Student: The target is a PII-like signaling protein from Burkholderiales, and the site is a patch of helices and neighboring loops. The binder is an antibody Fv.

Target: MSPVMNNTKWEELRLRMCGLGALSPQFRVRNLHSGYLSAWDGEWFHHFYGRHEEDEWVEISVTSAAQREAVLRVLRSVHVPGVTTGTGFKIFGYVPLGTHVGYL

Starting binder: VH: EVQLVQSGAEVKKPGESLKISCKGSGYTFTSYSMGWVRQMPGKGLEWMGYIYIRRDETRYSEKFKVQVTISADKSISTAYLQWSSLKASDTAMYYCARIGPSTGYRGALDVWGQGTLVTVSS VL: DIVMTQTPLSLSVTPGQPASISCRSSQSLLPDIAFLFRHWYLQKPGQSPQLLIYEASKRFSGVPDRFSGSGSGTDFTLKISRVEAEDVGVYYCMQSLQPPFTFGQGTKVEIK

The two are predicted to dock like this:
Amino acid sequence: MSPVMNNTKWEELRLRMCGLGALSPQFRVRNLHSGYLSAWDGEWFHHFYGRHEEDEWVEISVTSAAQREAVLRVLRSVHVPGVTTGTGFKIFGYVPLGTHVGYL
Amino acid sequence: EVQLVQSGAEVKKPGESLKISCKGSGYTFTSYSMGWVRQMPGKGLEWMGYIYIRRDETRYSEKFKVQVTISADKSISTAYLQWSSLKASDTAMYYCARIGPSTGYRGALDVWGQGTLVTVSS
Amino acid sequence: DIVMTQTPLSLSVTPGQPASISCRSSQSLLPDIAFLFRHWYLQKPGQSPQLLIYEASKRFSGVPDRFSGSGSGTDFTLKISRVEAEDVGVYYCMQSLQPPFTFGQGTKVEIK
């Protein structure tokens, strides 16, 4: 697995998601080593602070067009590696070695 | 009406243990974090740390990490600040304060308890 | 840790005159959104601190409109357009951008 994010980008992401206020989305995190998938969580301010060395990917859920647009603007401004999903977005912390990574 | 009511003033000797409380009412206790702030006599405000009550998760300022324990009892909507062995330098006013979520107030301390004066005399 | 520096530390004001308190942070991390994580508190004599201004410029419920806040990046200001006797106390700025949260040293406001 090859890292595609750094702590500076993760911290900017956290703070900019806090900046969305009422449009702030739910997120969940997959652990790189255990494969554990967290419950959905809206608490970017308290729970997303710190180290992300074990974050394989972060999934974001959006429930309205306004929220989707606001969230996408944040993801683009941070320039995160990720994809759209049926219900939102997935942001990669790590990808398999040799994987081409798209950016949102 | 959101309220935080703290336990009464304490006079202790060095080496004694102490647990002070902060009871929340008028809101969903488990939906917010609770912070603790120290004010030494004649001094400014100092952040000690907080507890995210829903998951019983604590985070401390490095200065206080081994000095105190922060905890909560969800069944009675009460947060705690605890010392196992008090020192004279622990003499201060201690405030609990509710921490605004990421969806509003962005970490502002919107509701404060009345304070608990802890006096540790040698 | 982000250091918050207030100036002045003490202010003696004639009633009805304006007052201005500055707060500067030691770091300029994400200067375009830093204002969202800056807050002001008033501690009146013998009382707990109370939230006055949040997110740099928003007045908390019940706060008179003679209080205003502004600023961006590292520099933030609290203004009182006409100081009244009930405004005496110690004013603190605070940052919630990065844990640990940090307060300024406080500015004591007194009436002449």

Tutor: All structures and outcomes here are computed predictions, unverified by measurement. Numbering is sequential along each chain. H: and L: mark the binder's heavy and light chains; bare names, such as histidine H46, belong to the target. Each mutant is compared with the parent, the best design so far.

Student: H:S102, in CDR-H3, rests against C18 and F45. Does predicted binding survive H:S102T intact?

Tutor: Yes, and it improves, making this the parent. Threonine touches C18 and W44 and hydrogen-bonds to E43 and the backbones of W44 and F45. Its added methyl probably helps orient the hydroxyl.

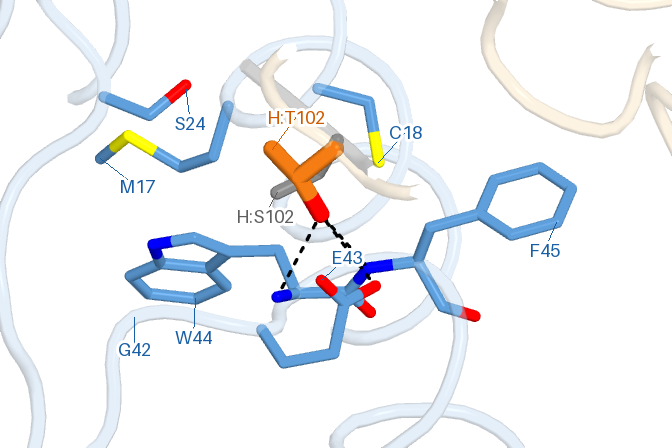
H:S102T near C18, E43, W44 and F45, with the old side chain gray, the new orange and the target blue. The close-ups each come from a single predicted structure, whose polar contacts are dashed; the discussion ignores those that don't recur across predictions.

Student: Is H:T102L, replacing that hydrogen-bonding threonine, neutral for binding?

Tutor: No, it's predicted to be severely detrimental, leaving no reliable pose. Leucine lacks the hydroxyl and may be too bulky.

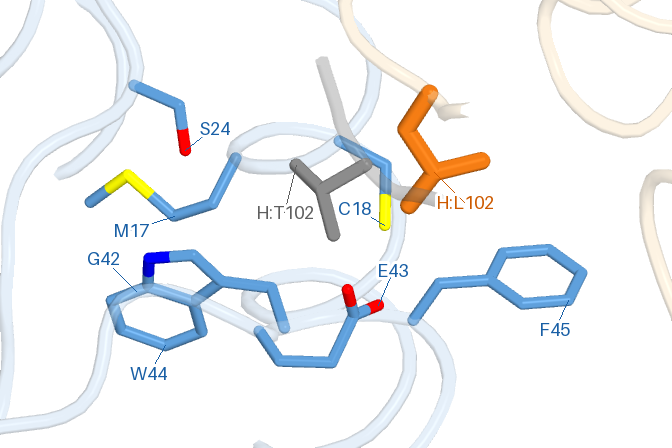
H:T102L near E43, W44 and F45.

Student: In CDR-L1, L:L30 touches E12 and L15, and L:L36 touches G19. Does binding rise after L:L30P with L:L36T?

Tutor: No, predicted binding falls sharply, and the pose is uncertain. Proline may distort the loop, or threonine may cover the helix less well.

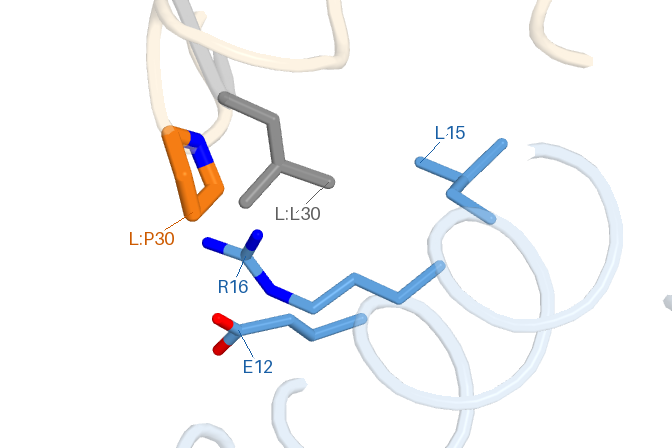
L:L30P near E12, L15 and R16.

Student: H:Y52 lies against H47. Does binding survive H:Y52F?

Tutor: Yes, essentially intact in the prediction, so the parent stays. Phenylalanine touches H46 and H47, while L:S96 loses contact with F45. The tyrosine hydroxyl seems dispensable.

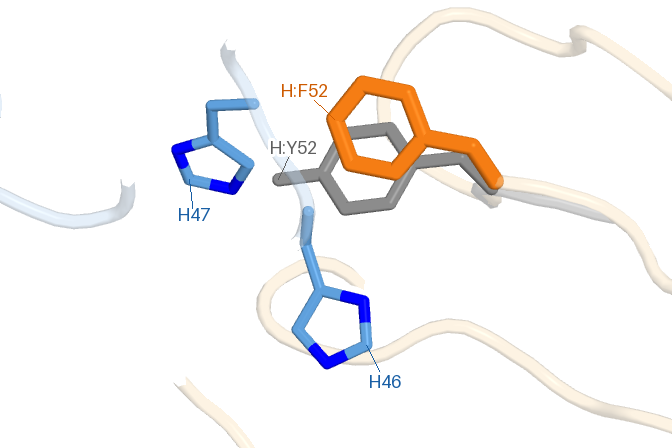
H:Y52F near H46 and H47, with the old binder laid onto the new pose.

Student: L:S96 sits against F45. Is L:S96Y a neutral change?

Tutor: No, it's computed to be detrimental. Tyrosine still touches F45, and H:R106 gains a hydrogen bond to G19's backbone. But H:S33 and H:I99 lose H46, and H:T102 loses its bond to W44, suggesting that the large ring displaces the heavy chain.

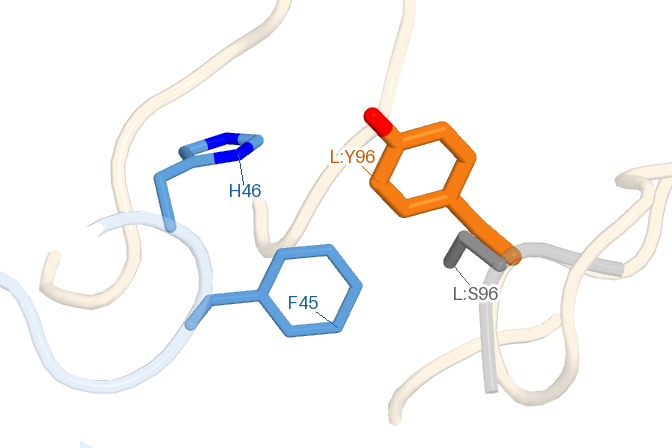
L:S96Y near F45 and H46.

Student: H:R54 forms a salt bridge with D41, and H:T102 bonds to E43, W44 and F45. Does binding rise after H:R54E with H:T102R?

Tutor: No, modelled binding falls steeply, with no dependable pose. Glutamate could repel D41, and arginine could crowd threonine's niche; either might be responsible.

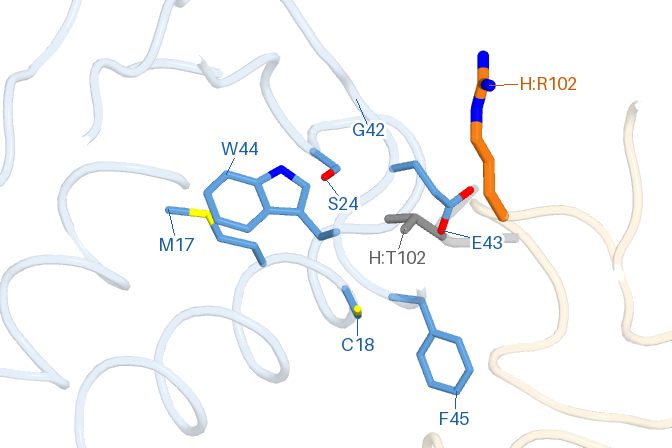
H:T102R near E43, W44 and F45.

Student: L:P99 touches Y49, L:S96 touches F45, and H:T102 holds its hydrogen bonds. Does binding survive H:T102S, L:S96A and L:P99I together?

Tutor: No, it's predicted to weaken, and the new contacts are uncertain. Returning to serine undoes the earlier gain, which may explain some of the loss.

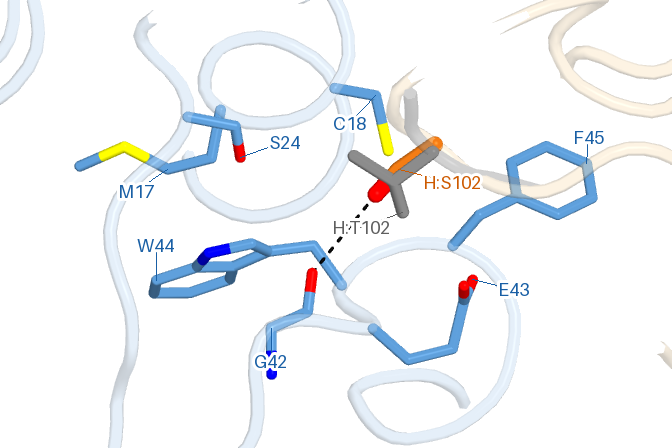
H:T102S near C18, E43 and F45.

Student: Is H:T102V neutral? It keeps threonine's shape beside C18, E43 and W44.

Tutor: No, it's detrimental in the prediction, with no settled pose. Valine has a methyl in place of the hydroxyl, so hydrogen bonding probably matters beyond shape alone.

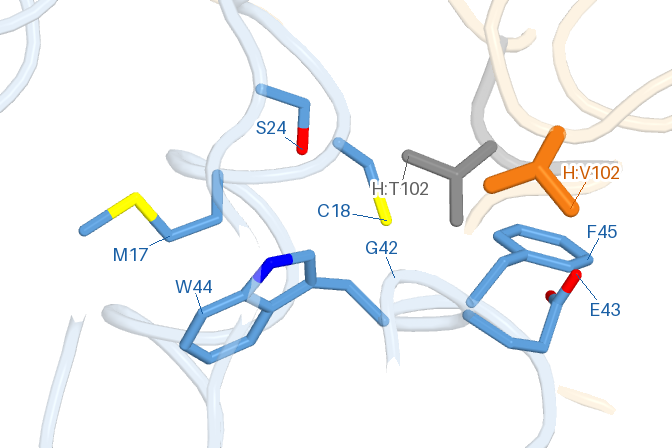
H:T102V near C18, E43 and W44.

Student: Does binding rise with just H:T102S and L:P99I, at the contacts with E43 and Y49?

Tutor: No, computed binding falls, and the pose is again unclear. The loss therefore doesn't require L:S96A, though the effect of replacing proline alone remains unknown.

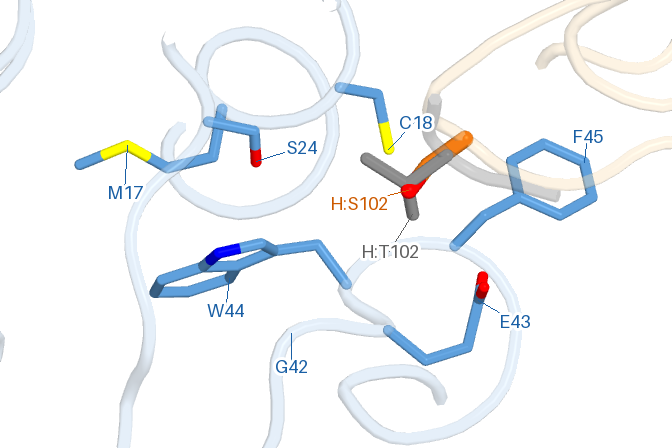
H:T102S near E43, W44 and F45.

Student: L:I33 nestles against L15 and R16. Does binding survive L:I33Y?

Tutor: No, it's expected to weaken greatly. No trustworthy pose emerges, but tyrosine's ring plausibly needs more room than this helix face allows.

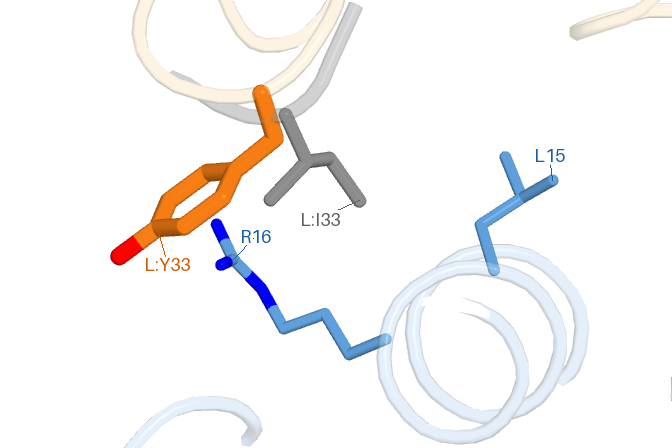
L:I33Y near L15 and R16, with the mutant laid onto the parent's pose.

Student: H:Y50 grazes H46, and L:L97 touches L15. Is H:Y50N with L:L97I neutral?

Tutor: No, it's predicted to be beneficial, and both changes enter the parent. Isoleucine keeps L15, while asparagine makes no steady target contact. H:T102 loses its packing against C18, and L:S96 eases away from F45. These contacts don't explain the gain.

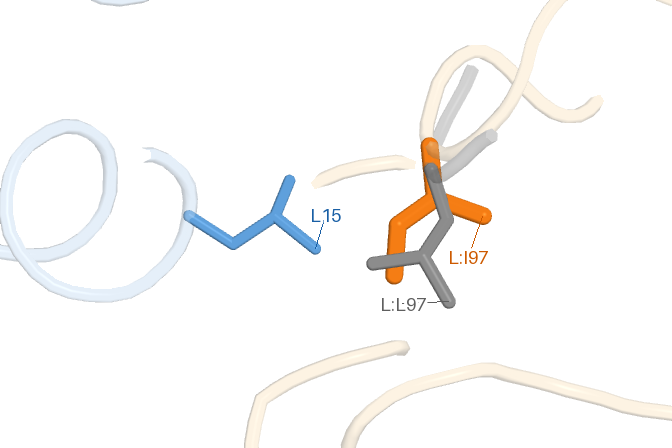
L:L97I beside L15.

Student: H:G107 only brushes F45, as L:L29 does L15. Does binding rise after H:G107A with L:L29D?

Tutor: No, predicted binding drops sharply, without a clear pose. Both positions may support loop shape: glycine permits tight turns, and a leucine tucked inside a loop would be poorly replaced by charged aspartate.

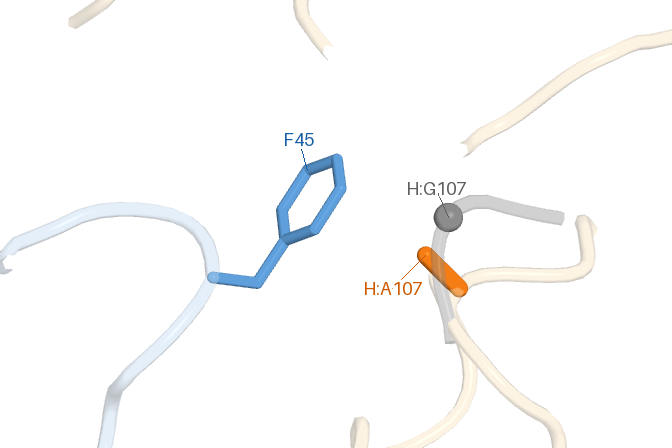
H:G107A beside F45.

Student: H:R106 hydrogen-bonds to the backbones of C18 and G19. Does binding survive H:R106Y with H:G107E, at that glycine beside F45?

Tutor: No, modelled binding weakens greatly, and the placement is uncertain. Arginine suits the exposed carbonyls at a helix end, and tyrosine probably cannot substitute. Losing glycine may also hurt.

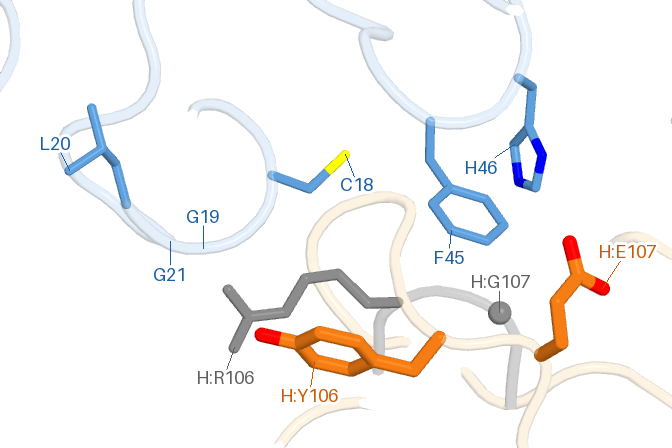
H:R106Y and H:G107E near C18, G19 and F45.

Student: H:I99 leans on H46, and H:T102 still bonds to E43, W44 and F45. Is H:I99L with H:T102A neutral?

Tutor: No, it's computed to be detrimental. Leucine only skims H46, alanine only skims C18, E43 and F45, and H:R55 loses a hydrogen bond to H47. The missing hydroxyl is a likely contributor, though it isn't isolated here.

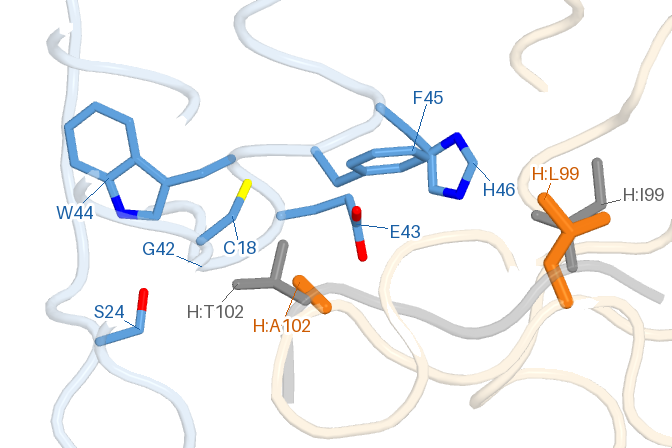
H:T102A and H:I99L near E43, F45 and H46.

Student: L:S96 now hardly reaches F45. Does binding rise after L:S96V?

Tutor: No, predicted binding stays about flat, and the parent is kept. Valine sits against F45 and H:Y52 gains a hydrogen bond to H47, but H:T102 loses its packing against W44. These shifts may cancel out.

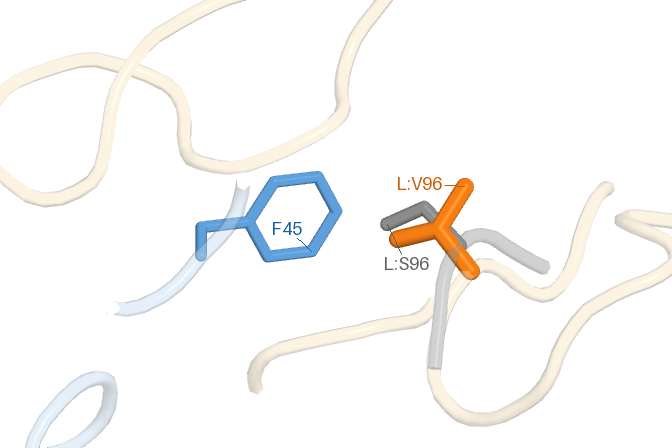
L:S96V beside F45.

Student: L:L30 touches E12, L15 and R16, L:L29 grazes L15, and H:T102 bonds around E43. Does binding survive H:T102I, L:L29I and L:L30D?

Tutor: No, it's predicted to weaken severely, with no reliable pose. The changes remove the hydroxyl and put a negative charge near E12; both could be costly.

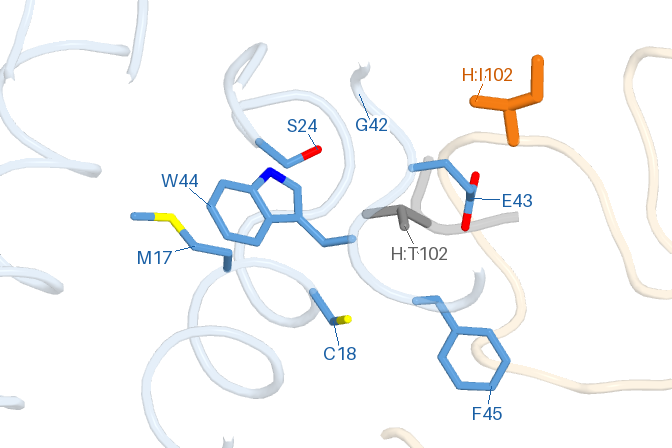
H:T102I near E43, W44 and F45, with the mutant laid onto the parent's pose.

Student: H:Y52 touches H46 and H47, H:I99 touches H46, and L:S96 brushes F45. Are H:Y52M, H:I99M and L:S96V together neutral?

Tutor: No, they're predicted to be highly beneficial, and all are carried forward. H:M52 keeps both histidines, H:M99 only grazes H46, and L:V96 meets F45. H:R54 now touches H47, H:R55 shifts its hydrogen bond to H47's backbone, and H:T102 loses its packing against W44. Valine alone is neutral, so the gain seems to need at least one methionine, whose flexibility may let the loops settle around the histidines.

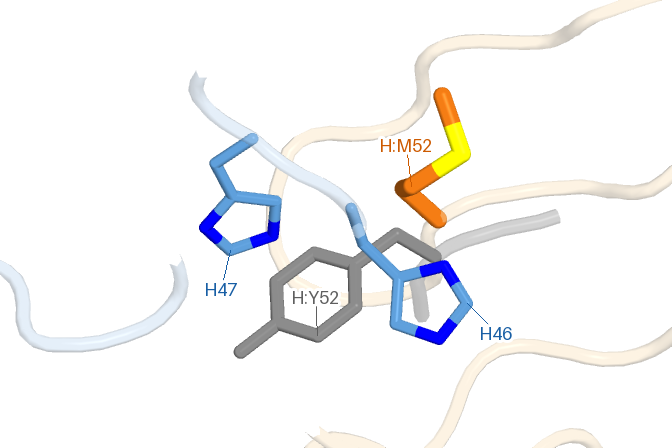
H:Y52M near H46 and H47.

Student: Which design is best overall?

Tutor: That mutant, which has a confidently modelled interface and is predicted to bind far better than the start. It carries H:Y50N, H:Y52M, H:I99M, H:S102T, L:S96V and L:L97I.

Final binder: VH: EVQLVQSGAEVKKPGESLKISCKGSGYTFTSYSMGWVRQMPGKGLEWMGNIMIRRDETRYSEKFKVQVTISADKSISTAYLQWSSLKASDTAMYYCARMGPTTGYRGALDVWGQGTLVTVSS VL: DIVMTQTPLSLSVTPGQPASISCRSSQSLLPDIAFLFRHWYLQKPGQSPQLLIYEASKRFSGVPDRFSGSGSGTDFTLKISRVEAEDVGVYYCMQVIQPPFTFGQGTKVEIK

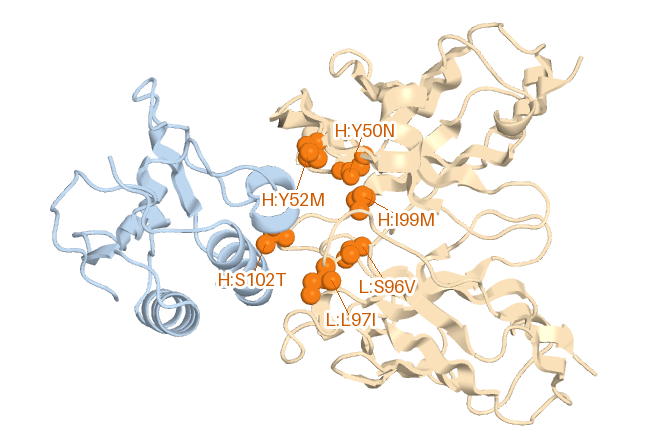
The final complex, with the target pale blue, the binder pale orange and the changed side chains as orange spheres.

Student: What does this target want from a binder?

Tutor: The predictions favor threonine at H:102, small and able to hydrogen-bond along E43 to F45. They favor aliphatic side chains at L:30, L:33 and L:97 around L15, with L:F37 and L:F101 against F45 and a small serine or valine at L:96. Near H46 and H47, the best combination has methionines at H:52 and H:99.

Charged residues complete the modelled interface: H:R55 pairs with D41, L:D32 pairs with R16, and H:R106 bonds to C18's backbone, though none is changed on its own.

The predictions disfavor losing the hydroxyl at H:102 and putting tyrosine at L:33 or L:96. Less certainly, because the changes come in groups, they also disfavor acids at H:54, L:29 or L:30, proline at L:30, and replacing H:R106 or H:G107.